User: What is the target?

Expert: It is an Lrp/AsnC family transcriptional regulator from Paracoccaceae, possibly just one domain of it.

User: The binder is an antibody Fv, numbered sequentially along each chain.

Target: MSHCVFVQLRCRPGTAYRVADAIALKEIHSEMYSTSGEYDLLLKLYIPDDADIGRYINEELLDVPEIERSLTTLTFRTF

Starting design: VH: QVQLQQSGPELVRPGVSVKISCKGSGYTSSSPGIHWVKQSHAESLEWIGVIDLDDGDTNYNQKFKDKATMTVDISSSTAYLELARLTSEDSAIYYCARGVGIGDLIAYWGQGTLVTVSS VL: DIVMTQTPKFLLVSAGDKVTITCKASQSISDYLTWYQQKPGQSPKLLIYYADMRYAGVPDRFTGSGYGTDFTFTISTVQAEDLAVYFCQQGYSLPYTFGGGTKVEIK

Predicted starting complex, target first:
């Protein structure tokens, strides 16, 4: 079983494509989009239920250079 | 873990065709491109082309357009490379590899399929 | 087609030596340059992408640099396990093209 989590990333200006591909190489996201506004990327992840979500994101996702800010949205239920 | 498993070695006579398979697994994203690369000897790699596993769309290196045909079985996540009218110059190792991301990074490689064309 | 000129073709070095390999593109490829390692009997493995980004699990001794047409790959302190052929590859425009390779041997 896995848990659906959304993560928004703000990247250093001019680096979004490098950050996106560094994440793509990890093969951990289900979907990834470029976005307008305060953030540059939106990720959909399925995290194993037996994993610590905060640790998983920090260790597996946020080690990519040029990520300046992240926002994680936990989900409770799919309709 | 992304894994690409290729079909086994081929020993064939000139003029025959061969079809190599590449079955992928372990993908989490929805955009798998499969690249094909020819290695004629230890220091010669040539890009043949890429095929999209979702819809079969292709881009060929013009050098190989009359030699190679790439296809996909979408339901099994299997890509194929067919090489026509083989000559000794087609003897090589043929790799499939997964393209990743916006930069189309050729990141994960199959084990290679040796094709030997003998007289 | 973009021609990738890779030098040298061959290096014989001792463990602990610094290895430097260069690739020159026939036109600008921005930072769309990838380095691969191919050990004997194995498939190529991704080491560095976007000229200077190290793939996960690749040791710190492997580094890349460059932009435009001139690119450099370095092994700071070569180890016996680094015996391989190294390739650059441009991913800027189709058809993608590879350098001619550099065979690194450890004496």
């Amino acid at each position: 079983m896995s848990h659906c989590v959304f993560v928004q990333l703000r990247c250093r200006p001019g680096t979004a494509y490098r950050v996106a591909d560094a994440i793509a190489l990890k093969e951990i996201h289900s979907e990834m989009y470029s976005t307008s506004g305060e953030y540059d990327l939106l990720l959909k992840l399925y995290i194993p239920d037996d994993a610590d979500i905060g640790r998983y994101i920090n260790e597996e996702l946020l080690d990519v250079p040029e990520i300046e800010r992240s926002l994680t949205t936990l989900t409770f239920r799919t309709f | 873990q992304v894994q690409l498993q290729q079909s086994g070695p081929e020993l064939v006579r000139p003029g025959v065709s061969v079809k190599i398979s590449c079955k992928g697994s372990g993908y989490t994203s929805s955009s798998p491109g499969i690249h094909w690369v020819k290695q004629s000897h230890a220091e010669s790699l040539e890009w043949i082309g890429v095929i999209d596993l979702d819809d079969g769309d292709t881009n060929y290196n013009q050098k190989f357009k009359d030699k190679a045909t790439m296809t996909v079985d979408i339901s099994s996540s299997t890509a194929y490379l067919e090489l026509a009218r083989l000559t000794s110059e087609d003897s090589a190792i043929y790799y499939c590899a997964r393209g990743v991301g916006i930069g189309d990074l050729i990141a994960y490689w199959g084990q290679g399929t040796l094709v030997t064309v003998s007289s | 087609d973009i021609v990738m000129t890779q030098t040298p073709k061959f290096l014989l070095v001792s463990a602990g030596d610094k290895v430097t390999i260069t690739c020159k593109a026939s036109q600008s490829i921005s930072d769309y340059l990838t380095w691969y390692q191919q050990k004997p009997g194995q498939s190529p493995k991704l080491l560095i992408y976007y000229a200077d980004m190290r793939y996960a699990g690749v040791p710190d001794r492997f580094t890349g640099s460059g932009y435009g047409t001139d690119f450099t790959f370095t092994i700071s302190t070569v180890q016996a396990e680094d015996l391989a052929v190294y390739f650059c590859q441009q991913g800027y425009s189709l058809p993608y093209t590879f350098g001619g390779g550099t065979k690194v041997e450890i004496k």

Where is the site?

Expert: Mainly on the target helix carrying Y17, R18, D21 and L25, and the following loop with E27 and H29. All structures here are modelled, so every effect on binding is a prediction, not a measurement.

User: What do heavy D57E and I102V do to the strength of the complex?

Expert: Nothing notable is predicted. Heavy 57 makes no lasting contact either way. In CDR-H3, the shorter valine still rests against target Y17 and keeps the backbone hydrogen bond to D21. The starting sequence remains the working design.

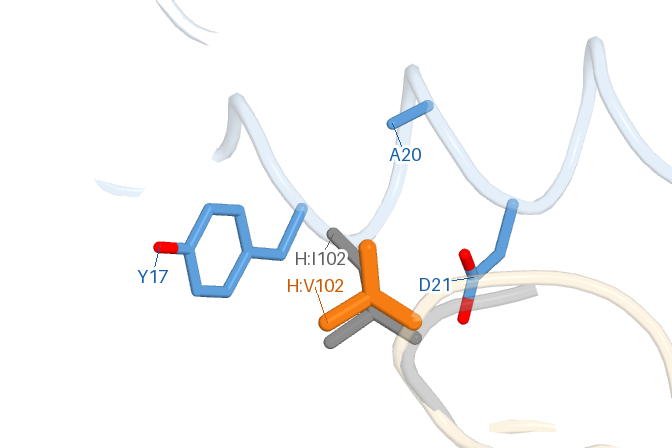
Heavy I102V beside target Y17, A20 and D21, with the old side chain gray, the new one orange and the target blue. Each close-up shows one of several predicted models, with close polar atoms joined by dashes; the description keeps to bonds found in a majority of the models.

User: I can only afford variants that improve binding. Do heavy G101K and light Y50F qualify?

Expert: They don't; predicted binding falls sharply. Light Y50, in CDR-L2, lies against target Y17, R18 and D21, and phenylalanine lacks its hydroxyl for bonding to D21. Lysine adds bulk where heavy G101 grazed D21 and A24. Either could matter, but the variant yields no reliable bound structure to inspect.

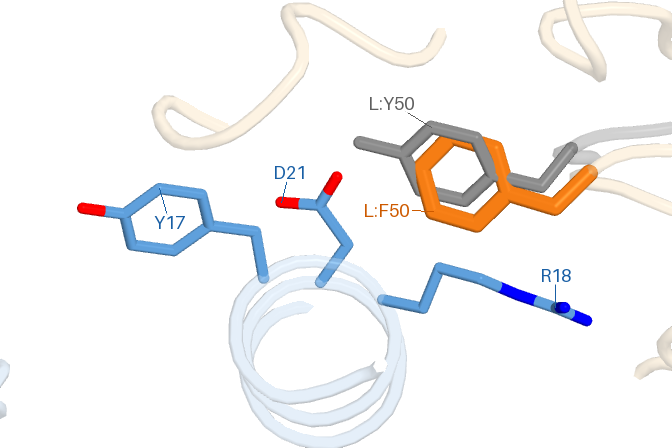
Light Y50F with target Y17, R18 and D21.

User: Do heavy S29P, light S30D and light Y55L favour or disfavour binding?

Expert: They favour it in the model and enter the working design. Leucine at light 55 keeps tyrosine's hydrophobic contact with target L25, which heavy Y108 now also leans on. The other two replacements make no stable contact, and heavy V2 and T28 lose interactions with target E27. Tighter enclosure of L25 may explain the gain.

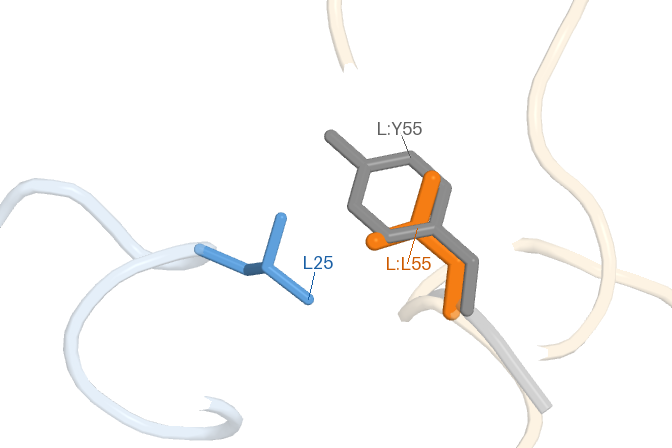
Light Y55L with target L25.

User: Is binding gained or reduced with heavy G56L, G103A and I106M?

Expert: Neither; it is predicted to stay level, so they are set aside. Heavy 56 and 106 stay off the target, and alanine at 103 keeps glycine's backbone hydrogen bond to D21. Heavy Y108 stops packing against target L25, at no evident cost.

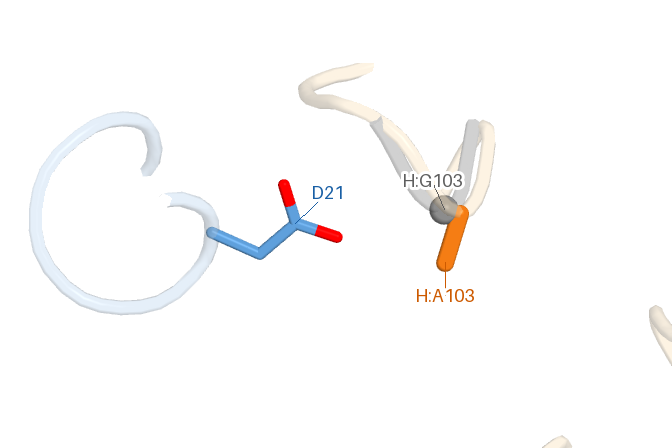
Heavy G103A with target D21.

User: Rate heavy G103A and I106M on their own.

Expert: Neutral, most likely, by prediction. Again the bond to target D21 survives and Y108's packing against L25 goes. Omitting G56L makes no apparent difference, and the working design stands.

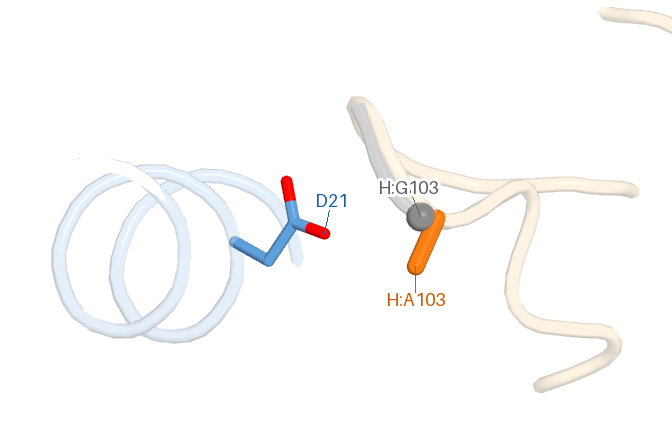
Heavy G103A next to target D21.

User: Would heavy S30N, heavy Y108K and light D31F be worth keeping?

Expert: No, modelled binding declines. Light D31, in CDR-L1, hydrogen-bonds to target Y17 and forms a salt bridge with R18; phenylalanine merely rests against R18. Lysine gives up Y108's packing and hydrogen bond at target L25, and heavy 30 loses a faint touch on H29. Light Y50's backbone bond to R18 also goes. The lost polar pairings probably contribute.

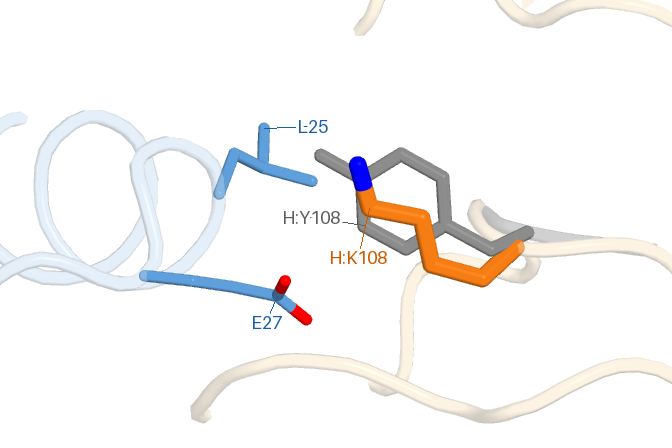
Heavy Y108K with target L25 and E27.

User: How do heavy P32R, G103A and D104N affect the complex?

Expert: They are predicted to strengthen it, and all join the working design. Positions 32 and 104 make no lasting contact, and 103 keeps its bond to target D21. Elsewhere, heavy P29 settles against target H29 and S30, and heavy S30 hydrogen-bonds to A24's backbone, although heavy R98 loses its salt bridge to E27. The benefit may be indirect, through a repositioned CDR-H1.

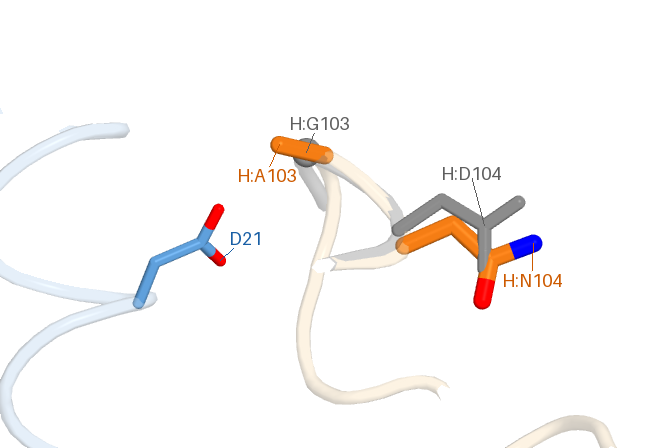
Heavy G103A and D104N with target D21.

User: Do heavy S30R and light Y50W qualify as an improvement?

Expert: They don't; computed binding goes down. Tryptophan preserves tyrosine's hydrogen bonds to target R18 and D21 and adds contact with Y17, but light D31 loses its salt bridge to R18. Arginine at heavy 30 shifts from target A24 to H29, while heavy P29 leaves target S30. The larger side chains may be displacing useful neighbours.

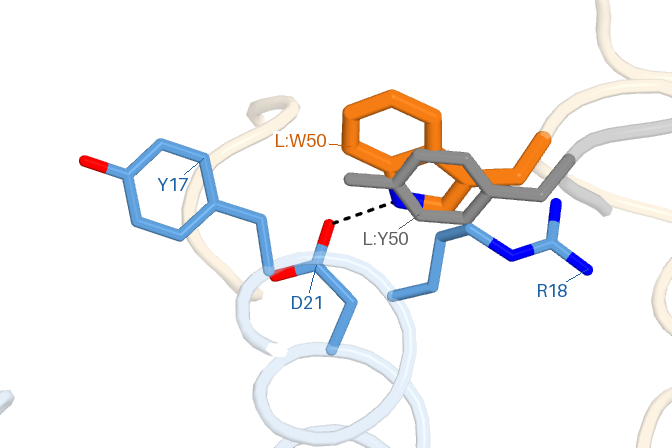
Light Y50W with target Y17, R18 and D21.

User: Comment on how heavy A103Y and light D31F affect binding.

Expert: They strongly disfavour it in the prediction. Tyrosine keeps the backbone bond to target D21 and reaches Y17. Phenylalanine, however, forfeits the salt bridge and scarcely meets R18, and light Y50 again loses its backbone bond there. Extra aromatic contact seems a poor substitute for pairing with that arginine.

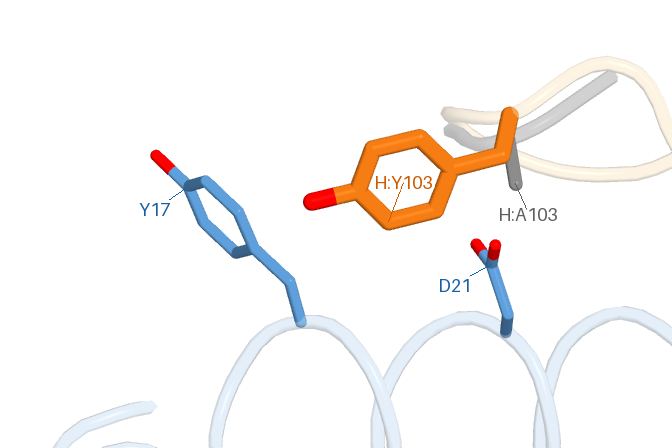
Heavy A103Y with target Y17 and D21.

User: Is binding gained or reduced with heavy I102N, light D31Q and light Y50E?

Expert: Greatly reduced, the model predicts. Asparagine loses isoleucine's packing on target Y17, and neutral glutamine cannot form the salt bridge to R18. Glutamate drops Y50's hydrogen bonds and puts a negative charge beside target D21, which probably repels it.

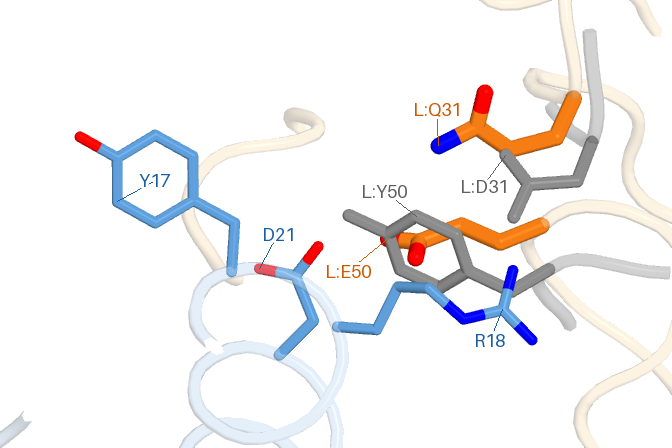
Light Y50E and D31Q with target Y17, R18 and D21.

User: Rate heavy A103L, light Y50S and light D52Y.

Expert: Very harmful, most likely, in the model. Serine touches target R18 but loses Y50's bonds to R18 and D21. Tyrosine at light 52 turns the other salt bridge to R18 into simple packing. Leucine adds contact with D21, and light Y49 gains hydrogen bonds to the helix backbone, apparently without compensating.

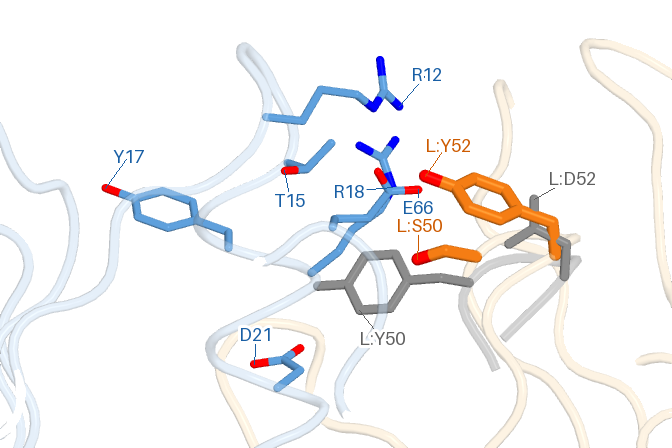
Light Y50S and D52Y with target residues including Y17, R18 and D21.

User: If heavy P29D, I102T and Y108R were adopted, would they be worth keeping?

Expert: No, binding is expected to decline. Threonine trades packing on target Y17 for another hydrogen bond to D21, and arginine trades its hold on L25 for a salt bridge with E27. Aspartate loses proline's fit against target H29 and S30, and heavy S30 releases A24. The new polar contacts seem not to repay the lost packing.

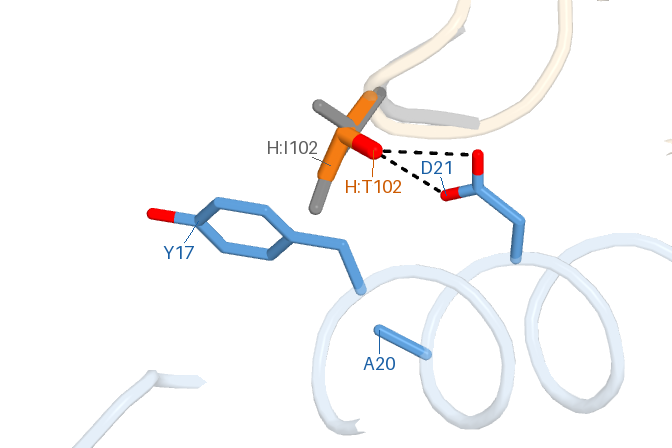
Heavy I102T with target Y17, A20 and D21.

User: What do heavy G56L and I106M do to the complex now?

Expert: They strengthen it, by prediction, and go into the working design. Neither residue holds the target before or after. Heavy T28 and R98 re-engage target E27, while heavy P29 loses contact with H29, and heavy L105 and Y108 loosen from L25. The contacts don't clearly explain the gain, and the pair gave none in round four, so context seems to matter.

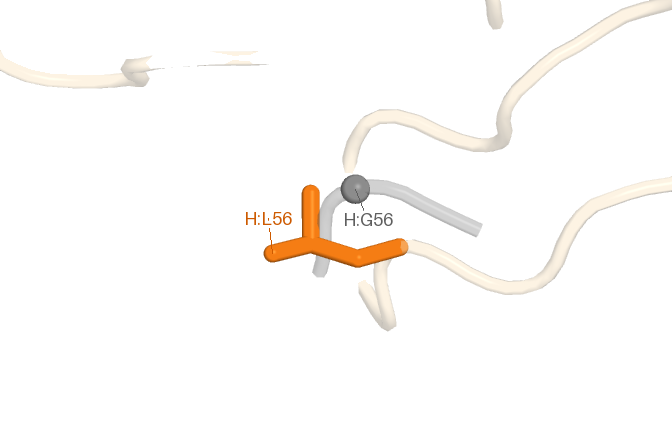
Heavy G56L, with no target residue near enough to draw.

User: Do heavy L56R, I102V and L105I qualify as an improvement?

Expert: They don't; predicted binding drops. Position 56 stays off the target, valine keeps its contacts with Y17 and D21, and isoleucine at 105 presses on D21 where leucine only brushed D21 and L25. These contacts offer no clear cause, and I102V was tolerated in round one.

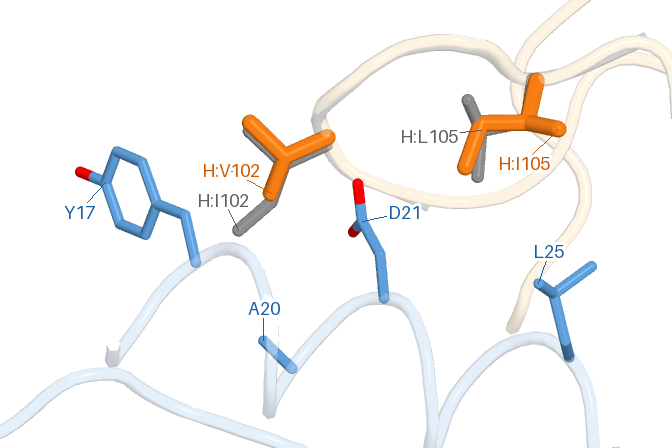
Heavy I102V and L105I with target Y17, A20, D21 and L25.

User: Do heavy P29I, heavy A107R and light Y50L favour or disfavour binding?

Expert: They heavily disfavour it in the model. Isoleucine keeps proline's contact with target S30, and arginine reaches L25, which alanine only skimmed. Leucine at light 50 lies against Y17 and R18 but loses D21, and heavy T28's hydrogen bond to E27 disappears. Those missing bonds may outweigh the added packing.

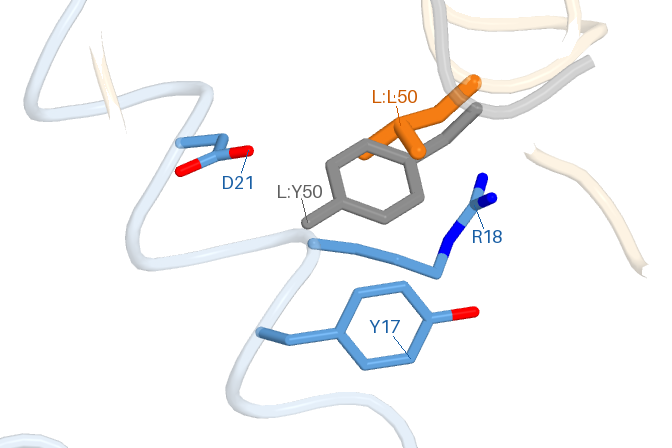
Light Y50L with target Y17, R18 and D21.

User: Which design is best overall?

Expert: The one from round thirteen, predicted to bind far better than the start. It carries heavy S29P, P32R, G56L, G103A, D104N and I106M, plus light S30D and Y55L.

Its sequence: VH: QVQLQQSGPELVRPGVSVKISCKGSGYTPSSRGIHWVKQSHAESLEWIGVIDLDDLDTNYNQKFKDKATMTVDISSSTAYLELARLTSEDSAIYYCARGVGIANLMAYWGQGTLVTVSS VL: DIVMTQTPKFLLVSAGDKVTITCKASQSIDDYLTWYQQKPGQSPKLLIYYADMRLAGVPDRFTGSGYGTDFTFTISTVQAEDLAVYFCQQGYSLPYTFGGGTKVEIK

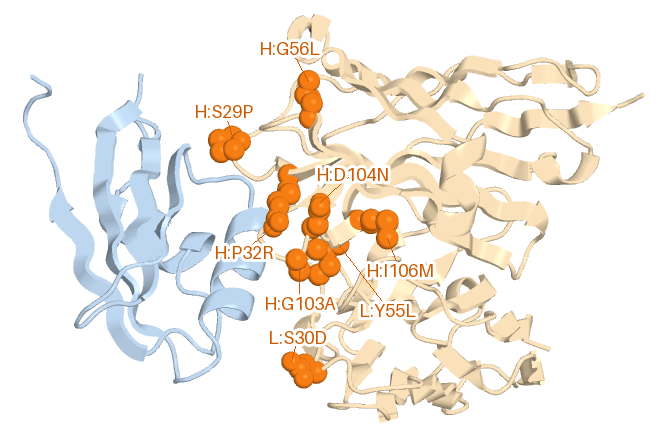
The final complex, target pale blue and binder pale orange, with side chains that differ from the start as orange spheres.

User: What does this target want from a binder?

Expert: The predictions favour acidic side chains at light 31 and 52 to pair with target R18. At light 50 they favour tyrosine, which covers R18 and hydrogen-bonds to D21. Heavy 102 and 103 bond to D21 through their backbones, with isoleucine or perhaps valine at 102 against Y17, and a small residue at 103.

Target L25 suits hydrophobic neighbours: heavy V100, light Y49 and light L55. Further along, heavy S30 bonds to A24's backbone, heavy P29 rests on target S30, and heavy T28 and R98 supply a hydrogen bond and a positive charge for E27.

The predictions argue against removing R18's acidic partners, replacing light Y50, placing negative charge beside D21, or trading hydrophobic packing for polar contacts. Every round combined replacements, so these preferences for individual positions remain inferences.